# Substitutions in a minibinder against a death-on-curing family protein

The target was a death-on-curing family protein from the Terrabacteria group.

Target sequence: MEFPTLSDVLSIHRLIVAETGGQSGLRDQGLLESALKAAENRHYYEEADVIACAATYAYHLCMAHAFIDGNKRVAAAVSETFLLINGWQLRMENVALVDMFLKIADGALLRDAIEEAFRHHAVAIGG

Starting minibinder sequence: MKSSPFLLAFVLFFASRAGGEESEEMKELKEEAEELSRRSSGPLRKIERLADEAEDRYEAIKRLD

Backbone model:
């Protein structure tokens, strides 16, 4: 299972903010590191599969508020990239994806519900 | 040095269809990702094919925050 490094996520945030606007600051690296470890630890200690880890990234990156701007954007990009590199395509409409991340940020959609949504929409990449 | 496969996957799927001006960093990452994709039958090649079928995902994500 391919996990993002801290460096990967910082680079993704920088690229997103450079194209879309917003401040490029990292508010708290410790919060970012904790969010990344949440998914890795679920894999190693709870035997979480790719879908469960992706949902864990989506939830914790979105809610950690580690960046000044772009927390939802990073959470969406990192969680879907994680699915892709680990063999899953997320067949979810753009409007539904955006709505999901707005609900996560509002506290209206929790980790188990995100996992259920990803599991419902994820399709194994053939080959 | 060489970029991680995770970062290159992001670039291939989310940024591959940027039609406007892009930074030198993004250009270099795209070139690196495309070269690695051509040289292997690994996950990056599959992701590149899926990016051709996925429209407007990056634009949708850009509207968050």
């Amino acid at each position: 299972m391919e996990f993002p490094t801290l460096s990967d996520v910082l680079s993704i945030h920088r690229l997103i903010v450079a194209e879309t606007g917003g401040q490029s600051g990292l508010r708290d690296q410790g919060l970012l590191e904790s969010a990344l470890k949440a998914a890795e630890n679920r894999h190693y200690y709870e035997e979480a599969d790719v879908i469960a880890c992706a949902a864990t990234y989506a939830y914790h990156l979105c809610m950690a508020h580690a960046f000044i701007d772009g927390n939802k954007r990073v959470a969406a990009a990192v969680s879907e990239t994680f699915l892709l590199i680990n063999g899953w395509q997320l067949r979810m409409e753009n409007v539904a994806l955006v709505d999901m991340f707005l609900k996560i940020a509002d506290g209206a959609l929790l980790r188990d519900a995100i996992e259920e949504a990803f599991r419902h929409h994820a399709v194994a990449i053939g080959g | 040095m060489k970029s991680s496969p995770f970062l290159l996957a992001f670039v291939l799927f989310f940024a591959s269809r940027a039609g406007g001006e892009e930074s030198e960093e993004m250009k270099e990452l795209k070139e690196e990702a495309e070269e690695l994709s051509r040289r292997s039958s690994g996950p990056l090649r599959k992701i590149e094919r899926l990016a051709d079928e996925a429209e407007d995902r990056y634009e949708a994500i850009k509207r968050l925050d």

All structures and effects on binding were computed, and none was tested by experiment.

## Round 1: leucine in place of Glu22, asparagine in place of Asp56

These two binder substitutions were predicted to strengthen binding, and both entered the working design. Glu22 had made no stable contact, whereas leucine grazed target Glu19, and neighboring binder Ser23 gained a hydrogen bond to that glutamate. Asn56 kept the backbone hydrogen bond to target Asn94. Removing negative charge near an acidic surface may have helped, but neither substitution was tested alone.

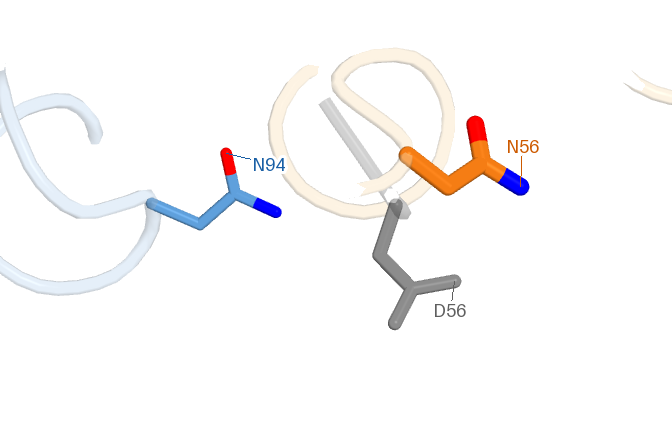
Asparagine (orange) in place of binder Asp56 (gray), with target Asn94 in blue. Here and below, any dashes link polar atoms that lie close in one sampled model; only those that persist from model to model count as bonds in the text.

## Round 2: glutamine in place of Asp65

Predicted affinity increased with glutamine at the binder's last position, and it was carried forward. Aspartate had formed a salt bridge with target Lys72, while glutamine only brushed target Lys72 and Arg73. These contacts did not explain the gain.

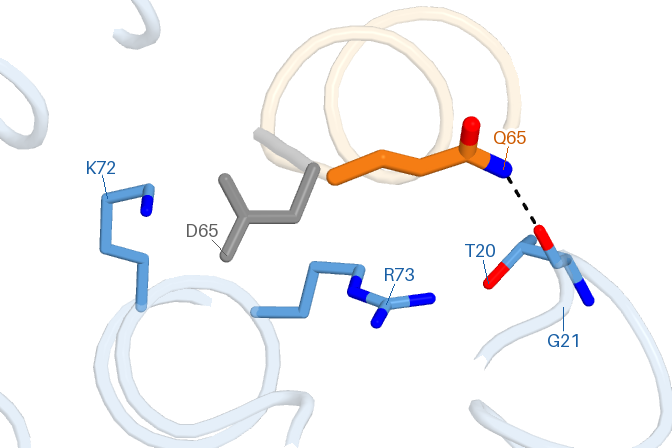
Glutamine in place of binder Asp65, with target Thr20, Gly21, Lys72 and Arg73.

## Round 3: threonine in place of Lys46

Threonine at binder position 46 left predicted affinity about the same, so lysine stayed. Both residues rested against target Ile125, but only lysine hydrogen-bonded to the backbone of target Gly126. That bond, near the end of the target chain, apparently contributed little.

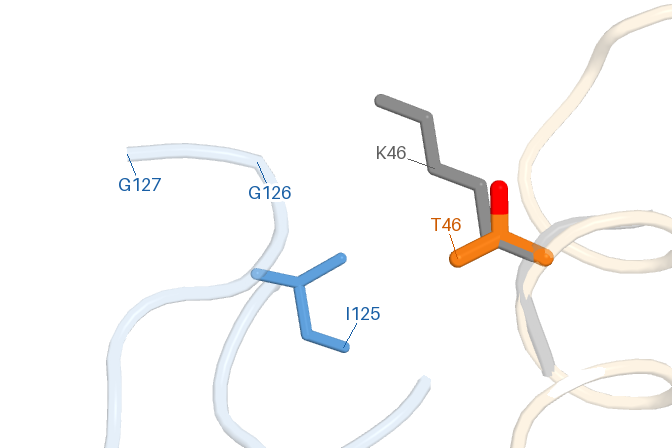
Threonine in place of binder Lys46, with target Ile125, Gly126 and Gly127.

## Round 4: leucine in place of both Phe10 and Glu25

The two leucines were predicted to weaken binding greatly and were discarded. Binder Phe10 had covered a hydrophobic patch formed by target Ile12, Leu15, Ile16 and Ala77. The smaller leucine reached target Thr81 but lost Leu15 and Ile16. At binder position 25, leucine kept the contact with target Leu15 but could not replace the salt bridge to target Arg14. Either loss could have contributed.

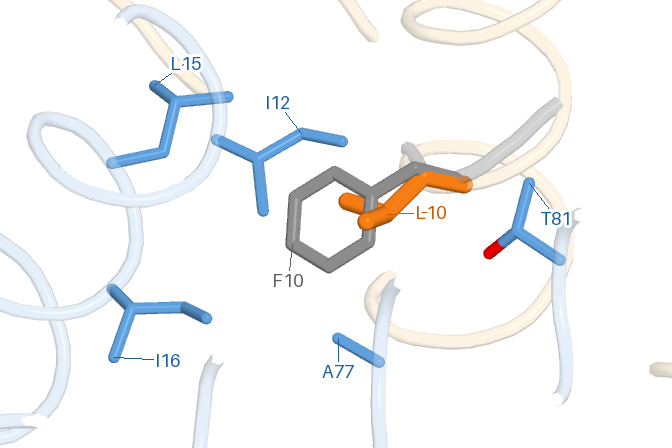
Leucine in place of binder Phe10, with target Ile12, Leu15, Ile16, Ala77 and Thr81.

## Round 5: methionine in place of Leu64

This substitution was computed to be roughly neutral and was not kept. Binder Leu64 had lain against target Lys72, Arg73, Val98, Phe101 and Leu102. Methionine traded Lys72 and Leu102 for target Ala76 and Leu97, suggesting that the site could accommodate another hydrophobic side chain of similar size.

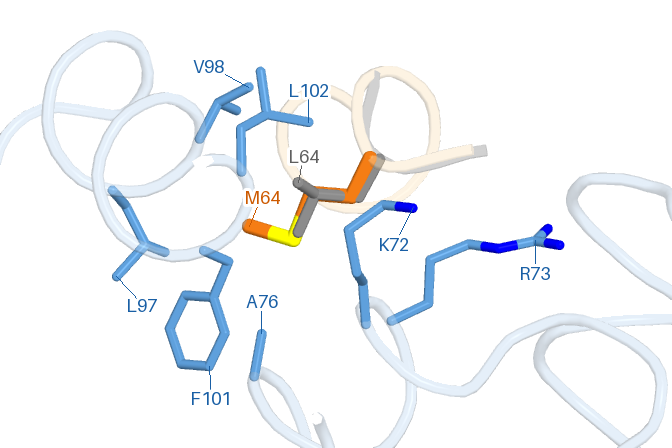
Methionine in place of binder Leu64, with target Lys72, Arg73, Ala76, Leu97, Val98, Phe101 and Leu102.

## Round 6: tyrosine in place of Leu7, alanine in place of Ser23, aspartate in place of Glu55

Predicted affinity decreased sharply, and none of the three was retained. Binder Tyr7 kept leucine's contact with target Ser11 and added Ile12. Binder Ala23 lost serine's hydrogen bonds to target Glu19, while binder Asp55 gave up glutamate's contacts with target Asn94 and put a negative charge near target Glu93.

Binder Glu25 and Leu29 also lost contact with target Leu15. Missing hydrogen bonds, repulsion and a loosened second helix were all plausible causes.

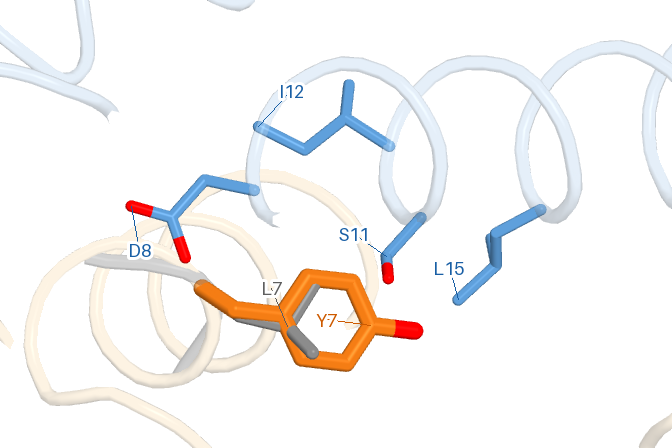
Tyrosine in place of binder Leu7, with target Asp8, Ser11, Ile12 and Leu15.

## Round 7: arginine in place of Pro5, alanine in place of Leu50, proline in place of Glu55

This combination was predicted to improve binding, and all three substitutions joined the working design. Binder Pro5 had only skimmed target Ile85, whereas arginine formed a salt bridge with target Glu2. Binder Ala50 still met target Ile125 but no longer reached Gln89. Binder Pro55 exchanged contacts with target Asn94 for one with Glu93, and binder Tyr58 gained a hydrogen bond to target Glu19.

Adding a positive charge and removing a negative one probably suited these acidic neighbors, although no single substitution could be credited.

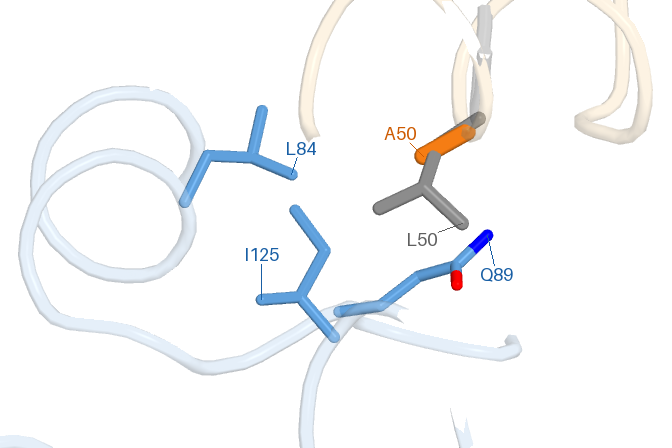
Alanine in place of binder Leu50, with target Leu84, Gln89 and Ile125.

## Round 8: tyrosine in place of Phe13

Tyrosine made little difference to predicted binding, so the binder kept Phe13. Either ring lay against target Glu80 and Leu84, and the added hydroxyl appeared to be tolerated without finding a partner on the target.

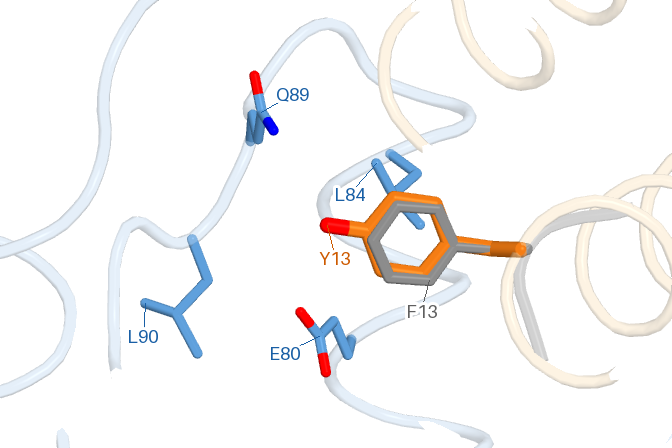
Tyrosine in place of binder Phe13, with target Glu80, Leu84, Gln89 and Leu90.

## Round 9: aspartate in place of Leu7, tyrosine in place of Phe13, leucine in place of Tyr58

Predicted affinity held about level, and the working design was unchanged. Binder Asp7 hydrogen-bonded to target Ser11, which leucine had simply touched. Binder Tyr13 met target Leu84 but no longer Glu80. Binder Leu58 stayed against target Glu19 without tyrosine's hydrogen bonds.

Meanwhile, binder Phe6 exchanged target Ile12 and Val78 for Glu2 and Phe3. Gains and losses may have canceled, so the result did not show that each substitution was harmless.

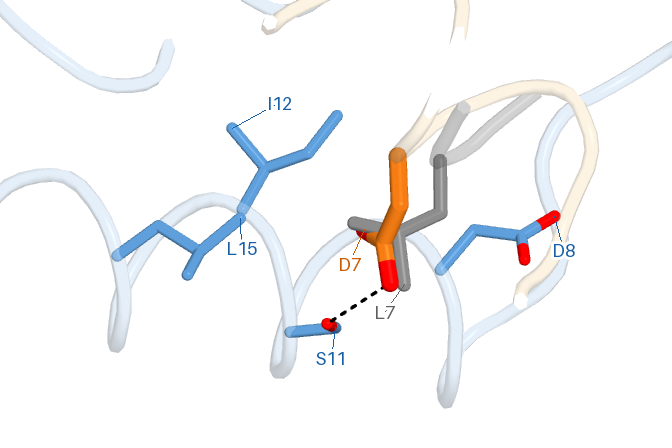
Aspartate in place of binder Leu7, with target Asp8, Ser11, Ile12 and Leu15.

## Round 10: aspartate in place of Leu7, lysine in place of Pro43

The pair was computed to be unfavorable and was dropped. Binder Lys43 lay against target Ile85 and hydrogen-bonded to its backbone, where proline had made only glancing contact. Binder Asp7 again bonded to target Ser11, but this time sat close to target Asp8. Repulsion between the carboxylates may have outweighed the new bonds. Binder Ile61 also lost target Ile16, though that had happened in round 9 without a net penalty.

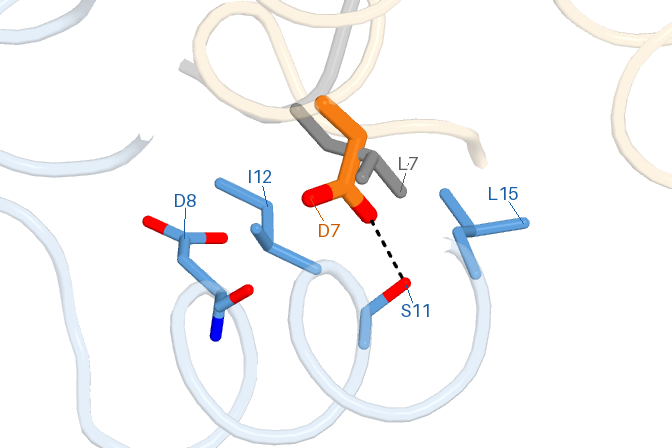
Aspartate in place of binder Leu7, with target Asp8, Ser11, Ile12 and Leu15.

## Round 11: arginine in place of Glu25

Reversing this binder charge had no clear effect on predicted affinity, and glutamate remained. Arginine preserved the contact with target Leu15 but lost the salt bridge to target Arg14. That bridge therefore seemed dispensable, making the replacement of binder Phe10 the likelier cause of the decline in round 4.

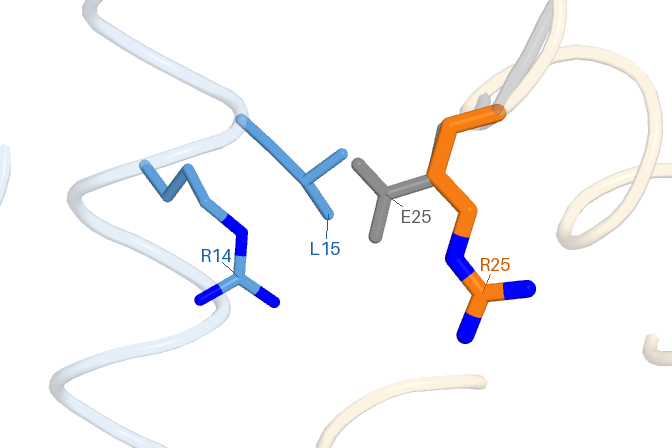
Arginine in place of binder Glu25, with target Arg14 and Leu15.

## Round 12: glutamate in place of Ser4, phenylalanine in place of Val11

Together these were predicted to impair binding severely, and neither was kept. Binder Ser4 had hydrogen-bonded to target Asp8, and binder Val11 had lightly touched target Leu15. Neither replacement made a lasting target contact, and binder Tyr58 lost a hydrogen bond to target Glu19. Glutamate was probably a poor partner for an aspartate, and the bulky ring may have disturbed the binder's own packing, but the effects were not separated.

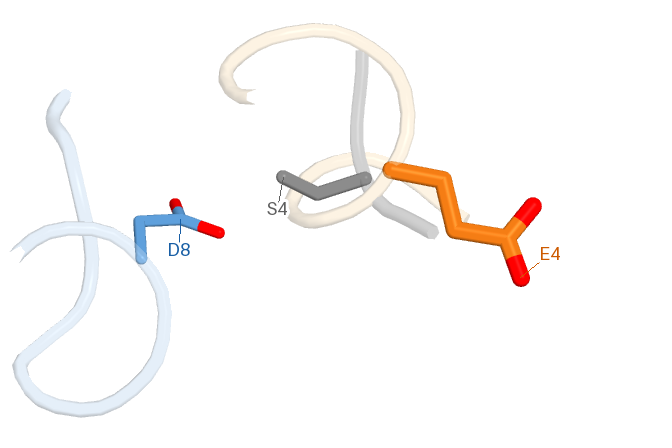
Glutamate in place of binder Ser4, with target Asp8.

## Round 13: tyrosine in place of Phe6, methionine in place of Arg63, aspartate in place of Leu64

This set was computed to be strongly unfavorable and was rejected. Binder Tyr6 hydrogen-bonded to the backbone of target Glu2 but lost phenylalanine's contacts with target Ile12 and Val78. Binder Met63 touched target Val98, as arginine had. Binder Asp64 abandoned target Val98, Phe101 and Leu102 and scarcely reached Arg73.

Placing a charge at that hydrophobic site was the most plausible cause, since methionine had been tolerated there and a similar shift of binder residue 6 had accompanied a neutral result in round 9. Aspartate was not tested alone, however.

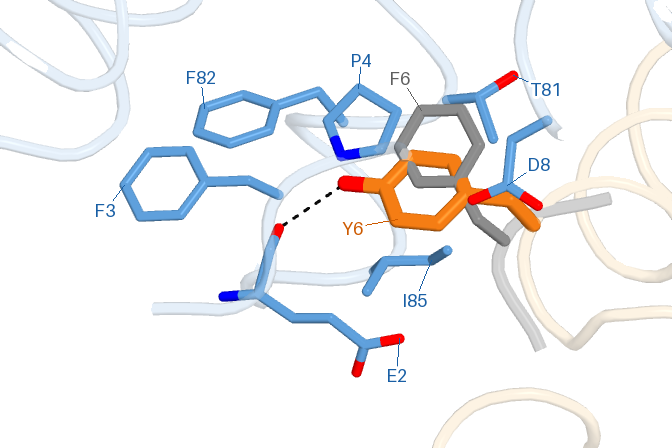
Tyrosine in place of binder Phe6, with target Glu2, Phe3, Pro4, Asp8, Thr81, Phe82 and Ile85.

## Round 14: methionine in place of Leu22, phenylalanine in place of Met26, glutamine in place of Lys62

Predicted affinity decreased, so the working design stood. Each new binder residue kept its predecessor's partners: Met22 grazed target Glu19, Phe26 lay against target Leu15 and Glu19, and Gln62 met target Thr20. The contacts offered no clear explanation for the decline.

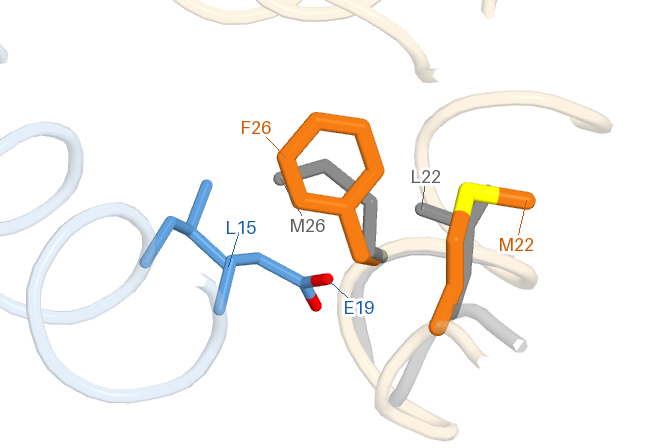
Phenylalanine in place of binder Met26 and methionine in place of binder Leu22, with target Leu15 and Glu19.

## Round 15: aspartate in place of both Leu7 and Ser40

The two aspartates were predicted to weaken binding and were set aside. Binder position 40 had no consistent target contact before or after. Binder Asp7 replaced leucine's packing against target Ser11 with a hydrogen bond, and binder Phe6 shifted as in round 9. Because that round had been neutral, these contacts alone did not explain the loss. Extra negative charge may have been costly against an acidic target.

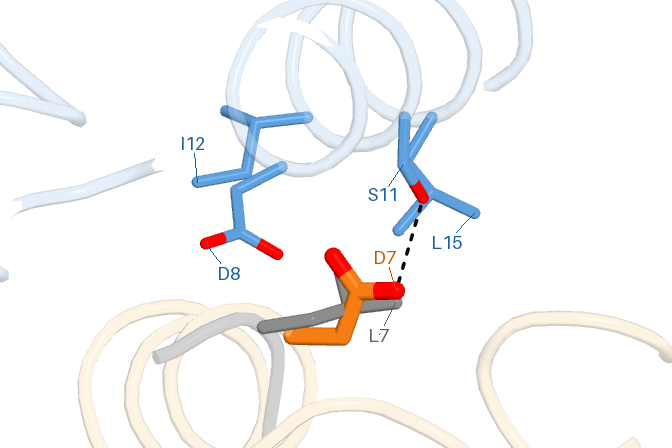
Aspartate in place of binder Leu7, with target Asp8, Ser11, Ile12 and Leu15.

## Round 16: tyrosine in place of Phe13, lysine in place of Pro43

Predicted binding was essentially unchanged, and neither substitution was adopted. Binder Tyr13 kept the ring contacts with target Glu80 and Leu84. Binder Lys43 again engaged target Ile85 more closely than proline had and added a salt bridge to target Glu2, without evident benefit. Its tolerance here suggested that binder Asp7 had been the liability in round 10.

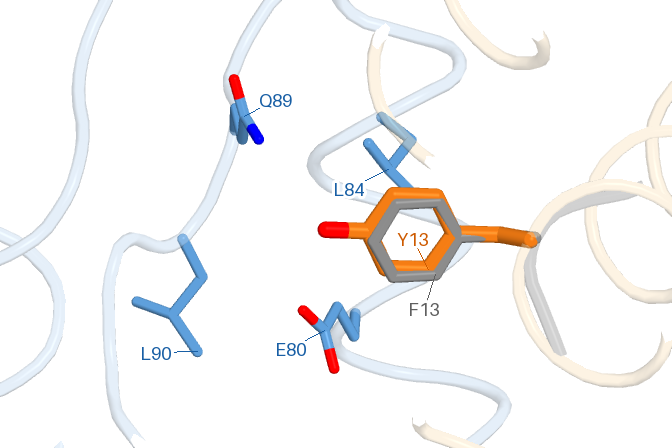
Tyrosine in place of binder Phe13, with target Glu80, Leu84, Gln89 and Leu90.

## The final design

The best design was the one reached in round 7, and its predicted binding was far stronger than at the start. It carried arginine in place of Pro5, leucine in place of Glu22, alanine in place of Leu50, proline in place of Glu55, asparagine in place of Asp56 and glutamine in place of Asp65. Its interface was modeled with confidence.

Final sequence: MKSSRFLLAFVLFFASRAGGELSEEMKELKEEAEELSRRSSGPLRKIERAADEAPNRYEAIKRLQ

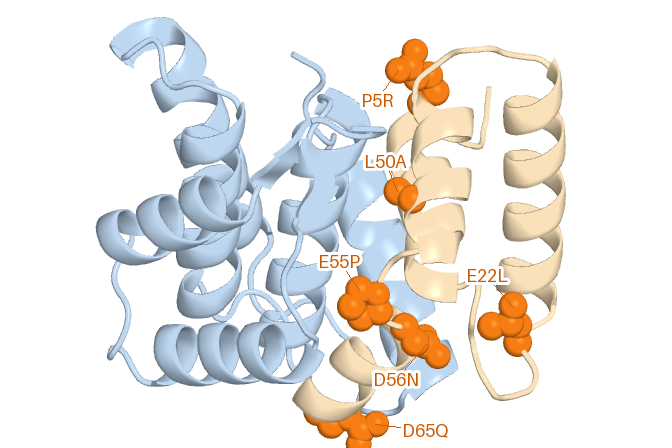
The final complex, with the target in pale blue, the binder in pale orange and the side chains that differ from the start as orange spheres.

## What the target wanted from a binder

The predictions favored large hydrophobic side chains at the core of the interface. Binder Phe10 covered target Ile12, Leu15, Ile16, Ala77 and Thr81, beside binder Phe6 on the patch around target Val78, Phe82 and Ile85. Binder position 64 suited leucine or methionine against target Val98 and Phe101, and position 13 accepted phenylalanine or tyrosine against target Leu84.

Around that core, the favored designs met acidic target residues with hydrogen-bond donors or positive charges. Binder Ser4 paired with target Asp8, binder Arg5 with target Glu2, and binder Ser23 and Tyr58 with target Glu19, although their individual worth was not isolated. Binder Arg57 formed a salt bridge with target Glu80 and was never varied. At binder position 65, glutamine was preferred to aspartate.

The predictions argued against shrinking binder Phe10 or introducing acids at binder positions 4, 64 and, less consistently, 7, all inferences from combined substitutions. They also gave little reason to pursue peripheral bonds for their own sake: losing them at binder positions 25 and 46, or adding them at position 43 in round 16, left predicted affinity about where it had been.